# Designing a minibinder for a phage tail completion protein

The target is the tail completion protein of an uncultured Caudovirales phage, or possibly one domain of it.

Target sequence: MVPSTIRAEIIENLSTIADLHPFEFEPDIVVAPACIVGMLTVDYNSAMGNKHEATVPVTLVVKRISNRAGQKALDGYLASTGATSVKAAIESDPTLDGNIDALIVESATPGLYESGGISYLAYRFNVKLYA

Starting binder sequence: GRMDKKDAKKLVKEVKKNKKRGRRFTVKLDGKTYDAELVNYTKFDDDDNPYYAGTTKLRYKKDGEDRLMLVTAVFNDDDDDVQAHIQFNRPARR

In silico complex, binder last:
Amino acid sequence: MVPSTIRAEIIENLSTIADLHPFEFEPDIVVAPACIVGMLTVDYNSAMGNKHEATVPVTLVVKRISNRAGQKALDGYLASTGATSVKAAIESDPTLDGNIDALIVESATPGLYESGGISYLAYRFNVKLYA
Amino acid sequence: GRMDKKDAKKLVKEVKKNKKRGRRFTVKLDGKTYDAELVNYTKFDDDDNPYYAGTTKLRYKKDGEDRLMLVTAVFNDDDDDVQAHIQFNRPARR
């Protein structure tokens, strides 16, 4: 399991979503909407012997919603299917070009993301990886 | 990693000319010619200080291998605050 390769593959999957900019690390200037692919948490002691598991957080950052169009856009990112679904994009190549056995996006949890004195609405997608 | 500022400005110049998802162009960076596709172009809608982002797929060959570099350029109207962030540079998918 090569963490940098996994992050790059997830970023490429996310790049298929229109108007959403994926990042490998937190950018100096936040461009919302964006997805930031975080660091892997690797579990070396998985129950399947030499099989490893990992999680990687993918943080969707959007502007605070002030109108119906903004709510609709956010609902689209959070949906389980559709052209703007973050889950569907990540899972569109669930072996990450053959680098892992499978992945699944388990959850999306709301929060706040602060940068440069500005608060953004954020959702953390928990991505489970089986290698 | 961050792209050299001279090359970042060259990329941004082409991004501005091609500011629509799916547009294809070529760009010469550090003496190498890339086949580029603009994947996403977004105006960061801030009332007084608009910034823009363009995510570009850059394809090139190295030692016979097809390679893909994904770069997000962030810039303002005056081009005096230009950054280009290399998200990855790796062998292209088959």
């Amino acid at each position: 399991m090569v963490p940098s390769t996994i992050r790059a593959e997830i970023i490429e999957n996310l790049s298929t979503i229109a108007d959403l900019h994926p990042f490998e690390f937190e950018p100096d200037i936040v461009v919302a909407p964006a997805c930031i692919v975080g660091m892997l948490t690797v579990d070396y002691n998985s129950a399947m012997g030499n099989k490893h598991e990992a999680t990687v957080p993918v943080t969707l950052v959007v502007k605070r919603i002030s109108n119906r169009a903004g709510q609709k856009a956010l609902d689209g990112y959070l949906a389980s299917t559709g052209a703007t679904s973050v889950k569907a994009a990540i899972e569109s190549d669930p072996t990450l070009d053959g680098n892992i056995d499978a992945l699944i996006v388990e959850s999306a949890t709301p929060g706040l993301y602060e940068s440069g004195g500005i608060s953004y609405l954020a959702y953390r997608f928990n991505v489970k990886l089986y290698a | 990693g961050r792209m050299d500022k001279k090359d970042a400005k060259k990329l941004v110049k082409e991004v501005k000319k091609n500011k629509k998802r799916g547009r294809r162009f070529t760009v010469k960076l550090d003496g190498k010619t890339y086949d580029a596709e603009l994947v996403n172009y977004t105006k960061f809608d801030d009332d007084d200080n608009p910034y823009y982002a363009g995510t570009t797929k850059l394809r090139y060959k190295k030692d016979g291998e097809d390679r893909l570099m994904l770069v997000t350029a962030v810039f303002n109207d005056d081009d005096d605050d230009v950054q280009a962030h290399i998200q990855f540079n790796r062998p292209a998918r088959r």

All structures and binding effects here are predicted by computation rather than measured in a laboratory.

## 1. T72M

What happens when methionine replaces the binder's Thr72, a strand residue resting against the target's Phe23?

Computed binding goes down sharply, and the mutant cannot be placed reliably on the target. Threonine is short and branched, which suits a strand, and the longer methionine may not fit beside Phe23.

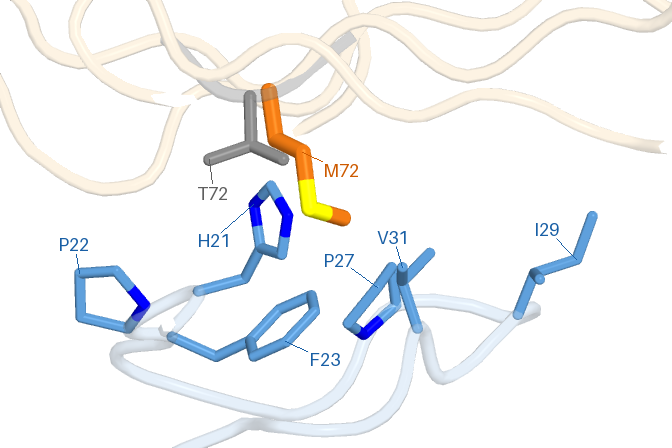
T72M near the target's His21, Pro22, Phe23 and Val31, with the old side chain in gray, the new one in orange and target residues in blue. In every panel, a dashed line is a polar contact in that particular model; the discussion ignores those that don't recur across predictions.

## 2. G54L

The binder's Gly54 lies in a strand and only grazes the target's His21. How does leucine fare there?

The mutant ranks lower. Leu54 makes hardly more contact than glycine did, although the binder's Gln87 gains a hydrogen bond to the backbone of target Pro22. The contacts do not explain the decline.

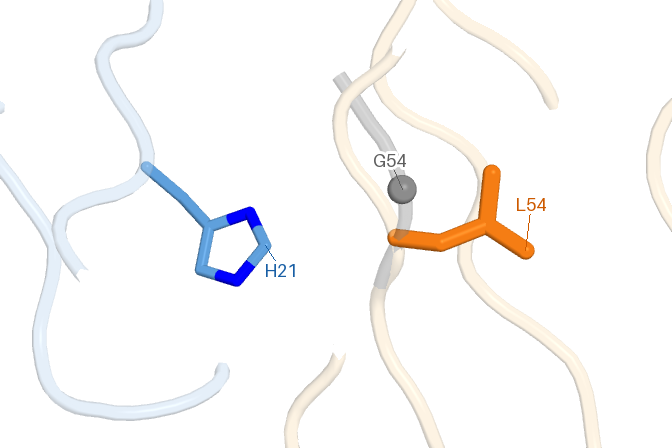
G54L beside the target's His21.

## 3. H85F + I86N

The binder's strand residues His85 and Ile86 lightly brush the target's Phe25 and Glu24, respectively. What follows from changing both?

The mutant is a better predicted binder and becomes the parent sequence. Phe85 packs against the target's Phe25 and Pro27, while Asn86 stays marginal and the binder's Val74 loses contact with target Val31. A nonpolar ring plausibly suits these hydrophobic neighbors, but neither substitution is tested alone.

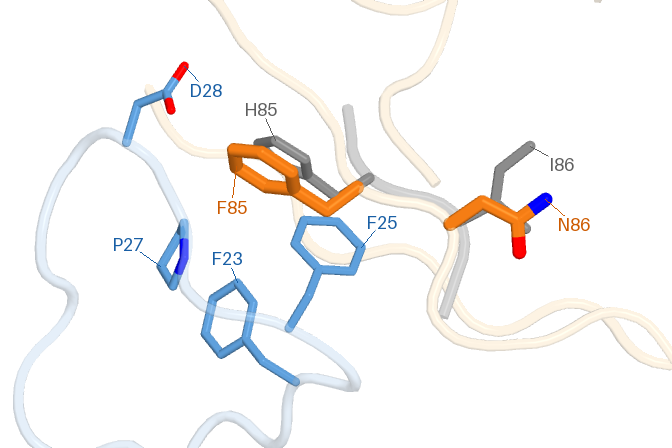
H85F + I86N with the target's Phe23, Phe25, Pro27 and Asp28.

## 4. F44Y + K57Y

The binder's loop residue Phe44 covers the target's Ile29, Val30 and Val31, and its backbone hydrogen-bonds to target Lys63. Binder Lys57, in a strand, just reaches target Glu12 and Ser15. What does tyrosine do at both positions?

The calculation strongly disfavors the pair and finds no dependable binding arrangement. A hydroxyl may be unwelcome on the hydrophobic patch, or the lysine's charge may be missed near Glu12.

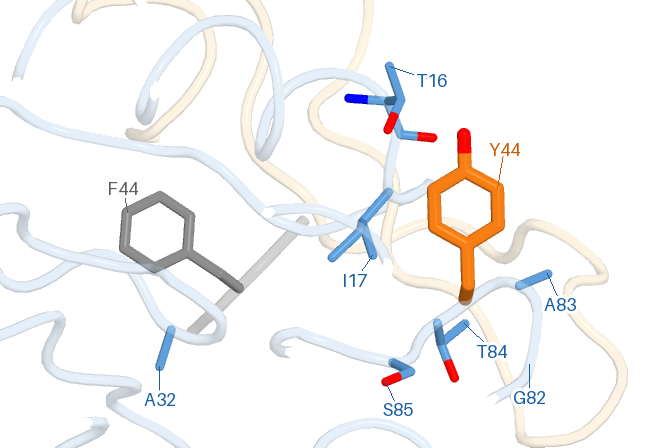
F44Y overlaid on the parent's pose, with target residues including Thr16, Ile17 and Ala32.

## 5. G54S

How does serine, a small polar residue, compare with the binder's Gly54 at the fringe of target His21?

It gives a poorer predicted binder. Ser54 still scarcely meets His21, while the binder's Phe44 shifts from the target's Ile29 and Val30 toward Ala32. Since both leucine and serine rank below glycine, the binder may need the room or backbone freedom that glycine provides.

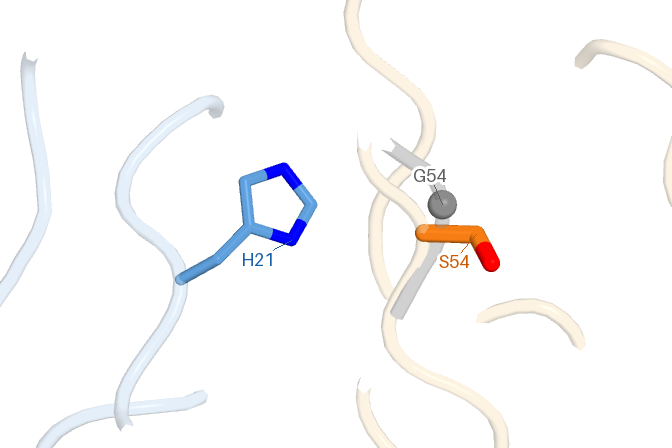
G54S next to the target's His21.

## 6. Y51R

Tyr51, in a binder loop, lies against the target's Ile29. What is the effect of arginine there?

Computed binding goes down. Arg51 keeps only a glancing contact with Ile29, probably because a flexible, charged side chain covers a hydrophobic residue less well than an aromatic ring does.

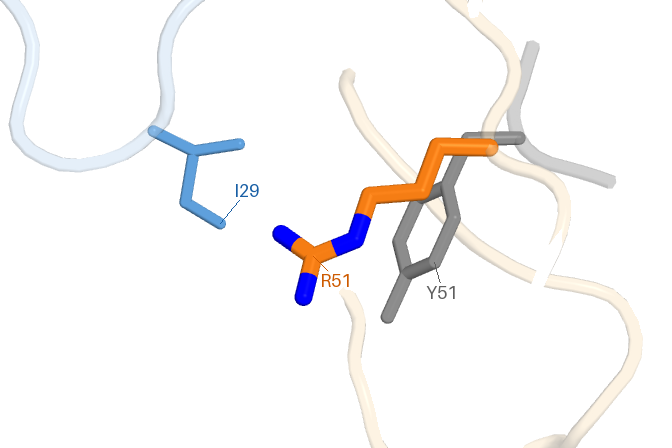
Y51R and the target's Ile29.

## 7. N40D + Q87Y

The binder's Asn40 hydrogen-bonds to the target backbone at Ile17, Asp19 and Leu20, and leans on Ala18 and Asp19. Binder Gln87, also in a strand, touches target Ile11 and Phe23 and bonds to the backbone of Glu24. How does this pair of substitutions rank?

It ranks higher and is carried forward as the parent sequence. Asp40 packs against Ala18 and His21, but of its backbone bonds keeps only the one to Asp19, whose like charge sits close by. Tyr87 retains glutamine's contacts and adds packing against Glu24. Binder Phe44 also moves toward target Ala32 and Pro33. The extra packing may outweigh the repulsion, though the credit cannot be divided between the substitutions.

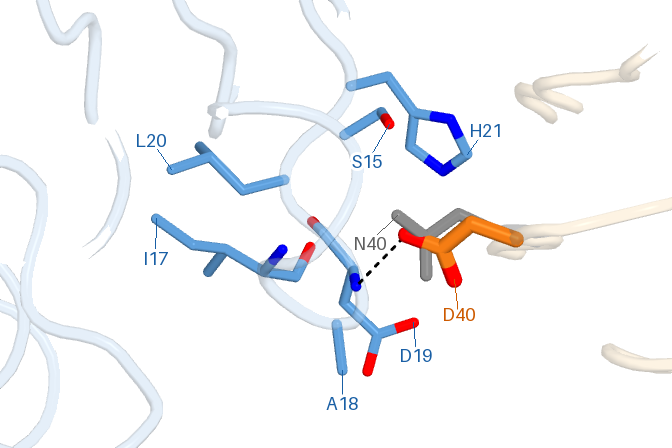
N40D beside the target's Ile17, Ala18, Asp19, Leu20 and His21.

## 8. R21V + T55H

The binder's loop residue Arg21 rests on target Ala18, and its strand residue Thr55 hydrogen-bonds to the target's His21. What do valine and histidine bring?

The mutant is a much poorer predicted binder. His55 preserves the hydrogen bond, but Val21 has no lasting contact, and binder Asp40 lets go of target Ala18 and Asp19. The binder's Asp46 and Asp48 form new salt bridges to target Lys63, which apparently cannot offset the loosened grip around Ala18.

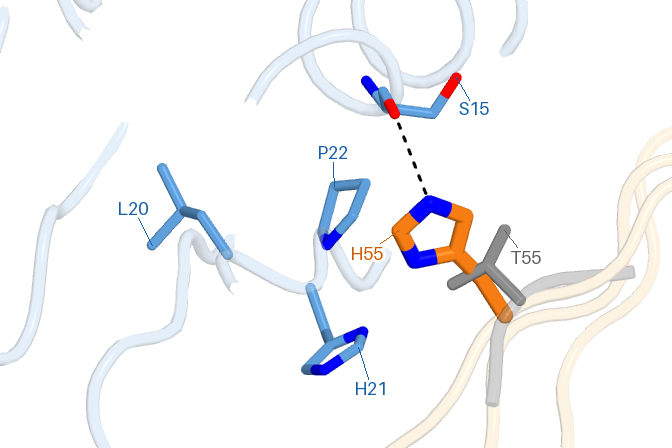
T55H among the target's Ser15, Leu20, His21 and Pro22.

## 9. Y87L

The binder's Tyr87 packs against the target's Ile11, Phe23 and Glu24 and hydrogen-bonds to the Glu24 backbone. Where does leucine leave the design?

The calculation favors it, so this mutant becomes the parent sequence. Leu87 gives up the hydrogen bond, keeps the packing and also reaches target Pro22. Its binder neighbor Phe88 regains a contact with Ile11 that was absent with tyrosine. A compact hydrophobic fit seems to matter more here than the polar bond.

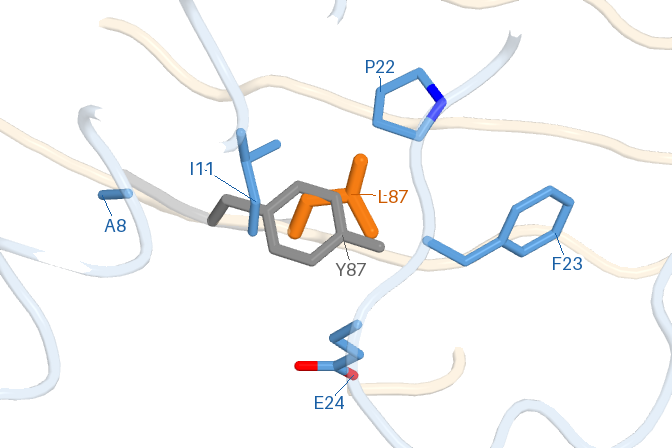
Y87L with the target's Ala8, Ile11, Pro22, Phe23 and Glu24.

## 10. R2L + F44D

Arg2, in a binder loop, forms a salt bridge with target Asp28, while binder Phe44 now sits against target His21, Val31, Ala32 and Pro33. What comes of exchanging them for leucine and aspartate?

The mutant ranks far lower, and its position on the target is uncertain. Leucine cannot form the salt bridge, and aspartate would put a charge on a mostly nonpolar surface. Either could account for the loss.

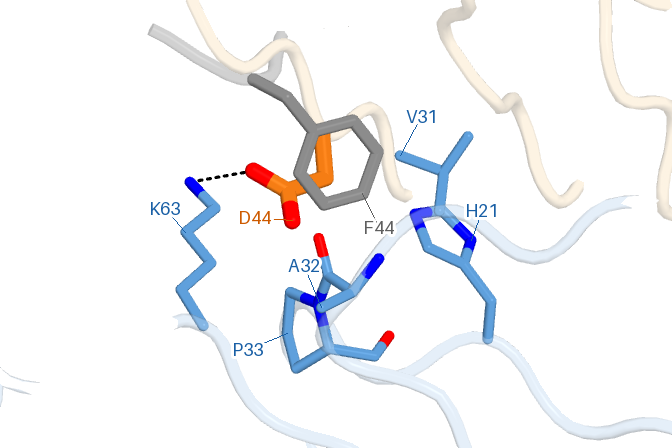
F44D with the target's His21, Val31, Ala32, Pro33 and Lys63.

## 11. F88Y

The binder's strand residue Phe88 lies along a target helix at Ala8, Ile11 and Glu12. What difference does an added hydroxyl make?

Computed binding falls steeply. Tyr88 keeps the packing and even hydrogen-bonds to Glu12, but binder Thr42 stops packing against target His21, and binder Arg93 loses a salt bridge to target Asp97. The hydroxyl may nudge the binder out of position, although the local contacts do not explain so large a drop.

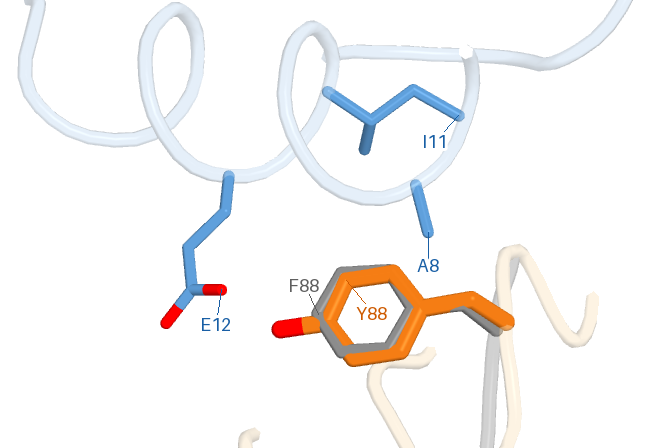
F88Y against the target's Ala8, Ile11 and Glu12.

## 12. F44W + L70Q

Binder Phe44 contacts target His21 and the stretch from Val31 to Pro33, while binder Leu70, in a strand, skims target Ile11, Ser15 and Pro22. How do a larger ring and a polar side chain fare?

They are heavily disfavored by the calculation, which yields no trustworthy complex. Tryptophan may be too bulky, or glutamine may disturb the hydrophobic surroundings of position 70.

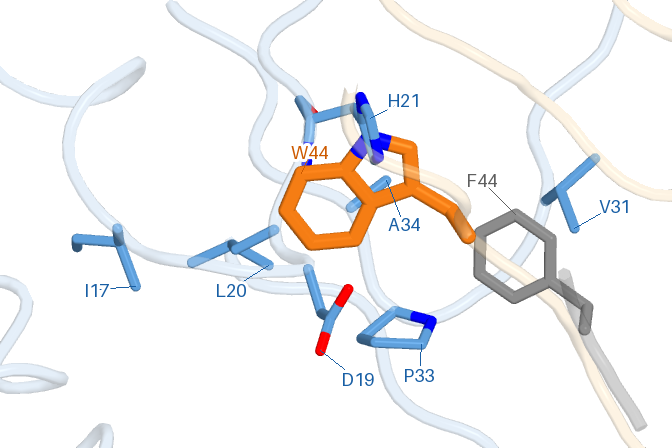
F44W superimposed on the parent's pose, near the target's Leu20, His21, Val31 and Pro33.

## 13. F44T

What if only the binder's Phe44 changes, putting a small threonine over target His21, Val31, Ala32 and Pro33?

The mutant ranks much lower. Thr44 reaches only Val31, and the binder's Arg21 and Asp40 both slip off target Ala18. This substitution isolates position 44 and suggests that the phenyl ring helps seat the whole binder, in keeping with the paired mutants containing tyrosine, aspartate or tryptophan there.

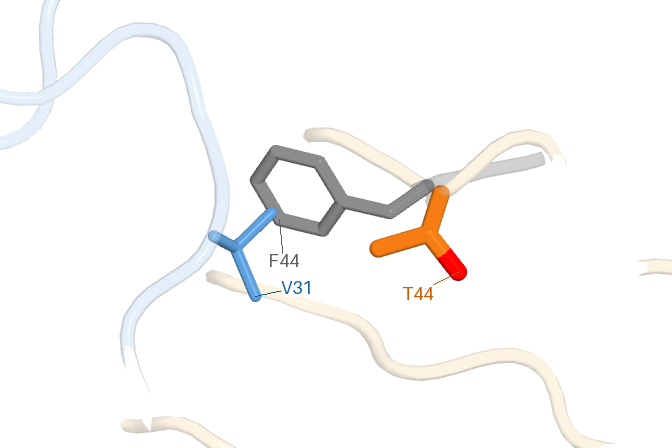
F44T beside the target's Val31, with the parent laid onto the mutant's pose.

## 14. D40N + G54S

Binder Asp40 touches target Ala18 and His21 and bonds to the backbone of the like-charged Asp19, while binder Gly54 borders His21. What results from restoring asparagine and introducing serine?

Computed binding goes down by a wide margin. Asn40 removes the repulsion and recovers a backbone bond to target Ile17, but it no longer packs against His21, and neither does binder Thr42. Ser54 remains peripheral. Because G54S was already disfavored alone, the drop does not establish that aspartate is superior at position 40.

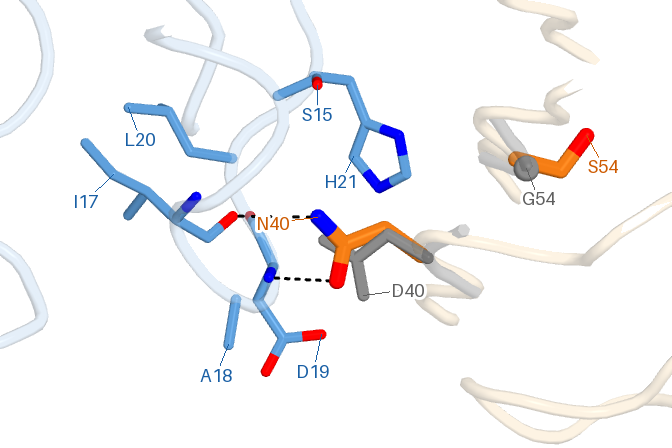
D40N + G54S near the target's Ile17, Ala18, Asp19 and His21.

## 15. T72I + F88E

Binder Thr72 now hydrogen-bonds to the backbone of target Pro22 as well as touching Phe23, and binder Phe88 covers target Ala8, Ile11 and Glu12. How do isoleucine and glutamate compare?

This is a far poorer predicted binder, with no reliable placement. Isoleucine, like methionine earlier, is larger than threonine and lacks its hydroxyl. Glutamate would replace a hydrophobic ring with a negative charge beside Glu12. Both substitutions may contribute.

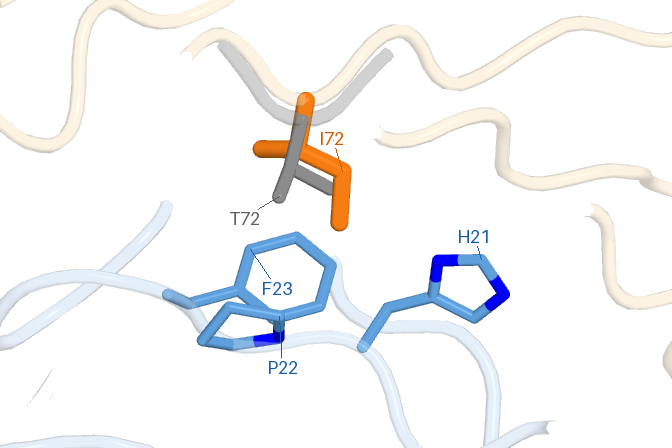
T72I overlaid on the parent's pose, beside the target's His21, Pro22 and Phe23.

## 16. Y41R

The binder's strand residue Tyr41 has only faint contact with target Asp19 and His21. What does a positive charge do here?

The mutant ranks about level with the parent sequence, which is retained. Arg41 is just as peripheral and forms no salt bridge with Asp19. Some packing against target Ala18 and Val31 is lost elsewhere, but this side chain seems to contribute little to the interface.

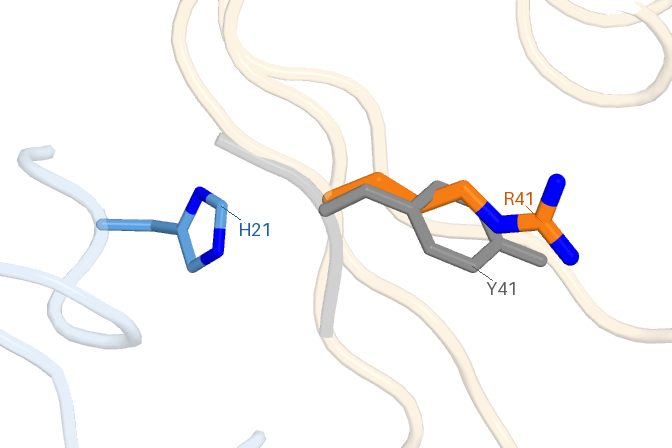
Y41R near the target's His21.

## 17. T42G + F88M

Thr42, in a binder strand, both packs against and hydrogen-bonds to target Asp19 and His21. Binder Phe88 rests on target Ala8, Ile11 and Glu12. What happens with glycine and methionine in their places?

The mutant is strongly disfavored, and no convincing binding arrangement emerges. Glycine removes the side chain facing Asp19 and His21, while flexible methionine may cover the helix less well than a flat ring. Their effects cannot be separated.

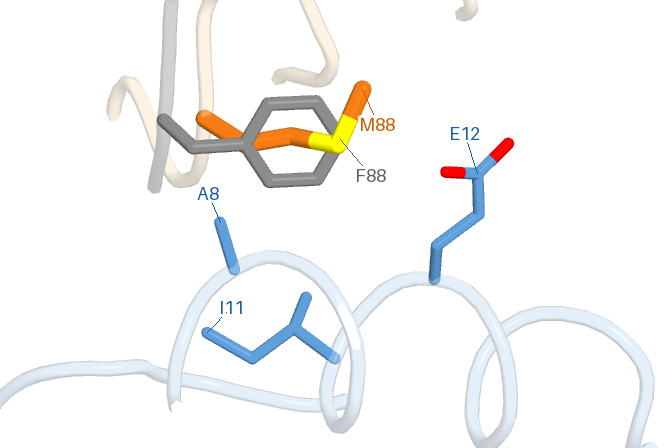
F88M with the target's Ala8, Ile11 and Glu12.

## What the predictions favor

The best design is mutant 9, which carries N40D + H85F + I86N + Q87L relative to the start. It ranks far higher than the starting binder, and its interface is predicted with confidence.

Final binder sequence: GRMDKKDAKKLVKEVKKNKKRGRRFTVKLDGKTYDAELVDYTKFDDDDNPYYAGTTKLRYKKDGEDRLMLVTAVFNDDDDDVQAFNLFNRPARR

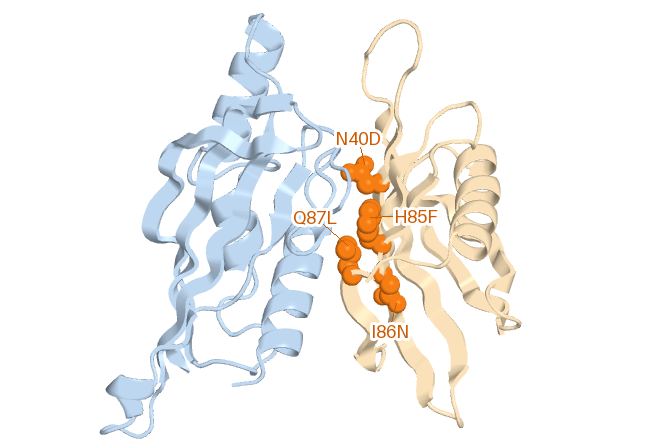
The final complex, with the target in pale blue, the binder in pale orange and side chains that differ from the start as orange spheres.

The predictions favor closely fitted hydrophobic side chains at the heart of the interface. On the binder, that means Phe44 over the target's His21 and Val31 to Pro33, Phe88 along Ala8, Ile11 and Glu12, and Leu87 between Ile11 and Phe23. Tyr51 supplies a ring for target Ile29 and Val31. Phe85, which ends up against target Phe23, is favored as part of a pair.

Around the target's Asp19, His21 and Pro22, the favored binder uses short polar side chains: Asp40, Thr42, Thr55 and Thr72. Its Arg2, Lys57, Arg90 and Arg93 meet the target's acidic Asp28, Glu9, Glu12 and Asp97, and its Asp46 pairs with target Lys63. Of these polar and charged residues, only Thr72 is changed alone, so the evidence for the others is weaker.

The calculations argue against shrinking Phe44, adding a hydroxyl to Phe88, lengthening Thr72, putting arginine at position 51 or giving Gly54 a side chain. An extra hydrogen bond is no guarantee of better predicted binding: Tyr88 gains one and ranks far lower, whereas Leu87 gives one up and ranks higher.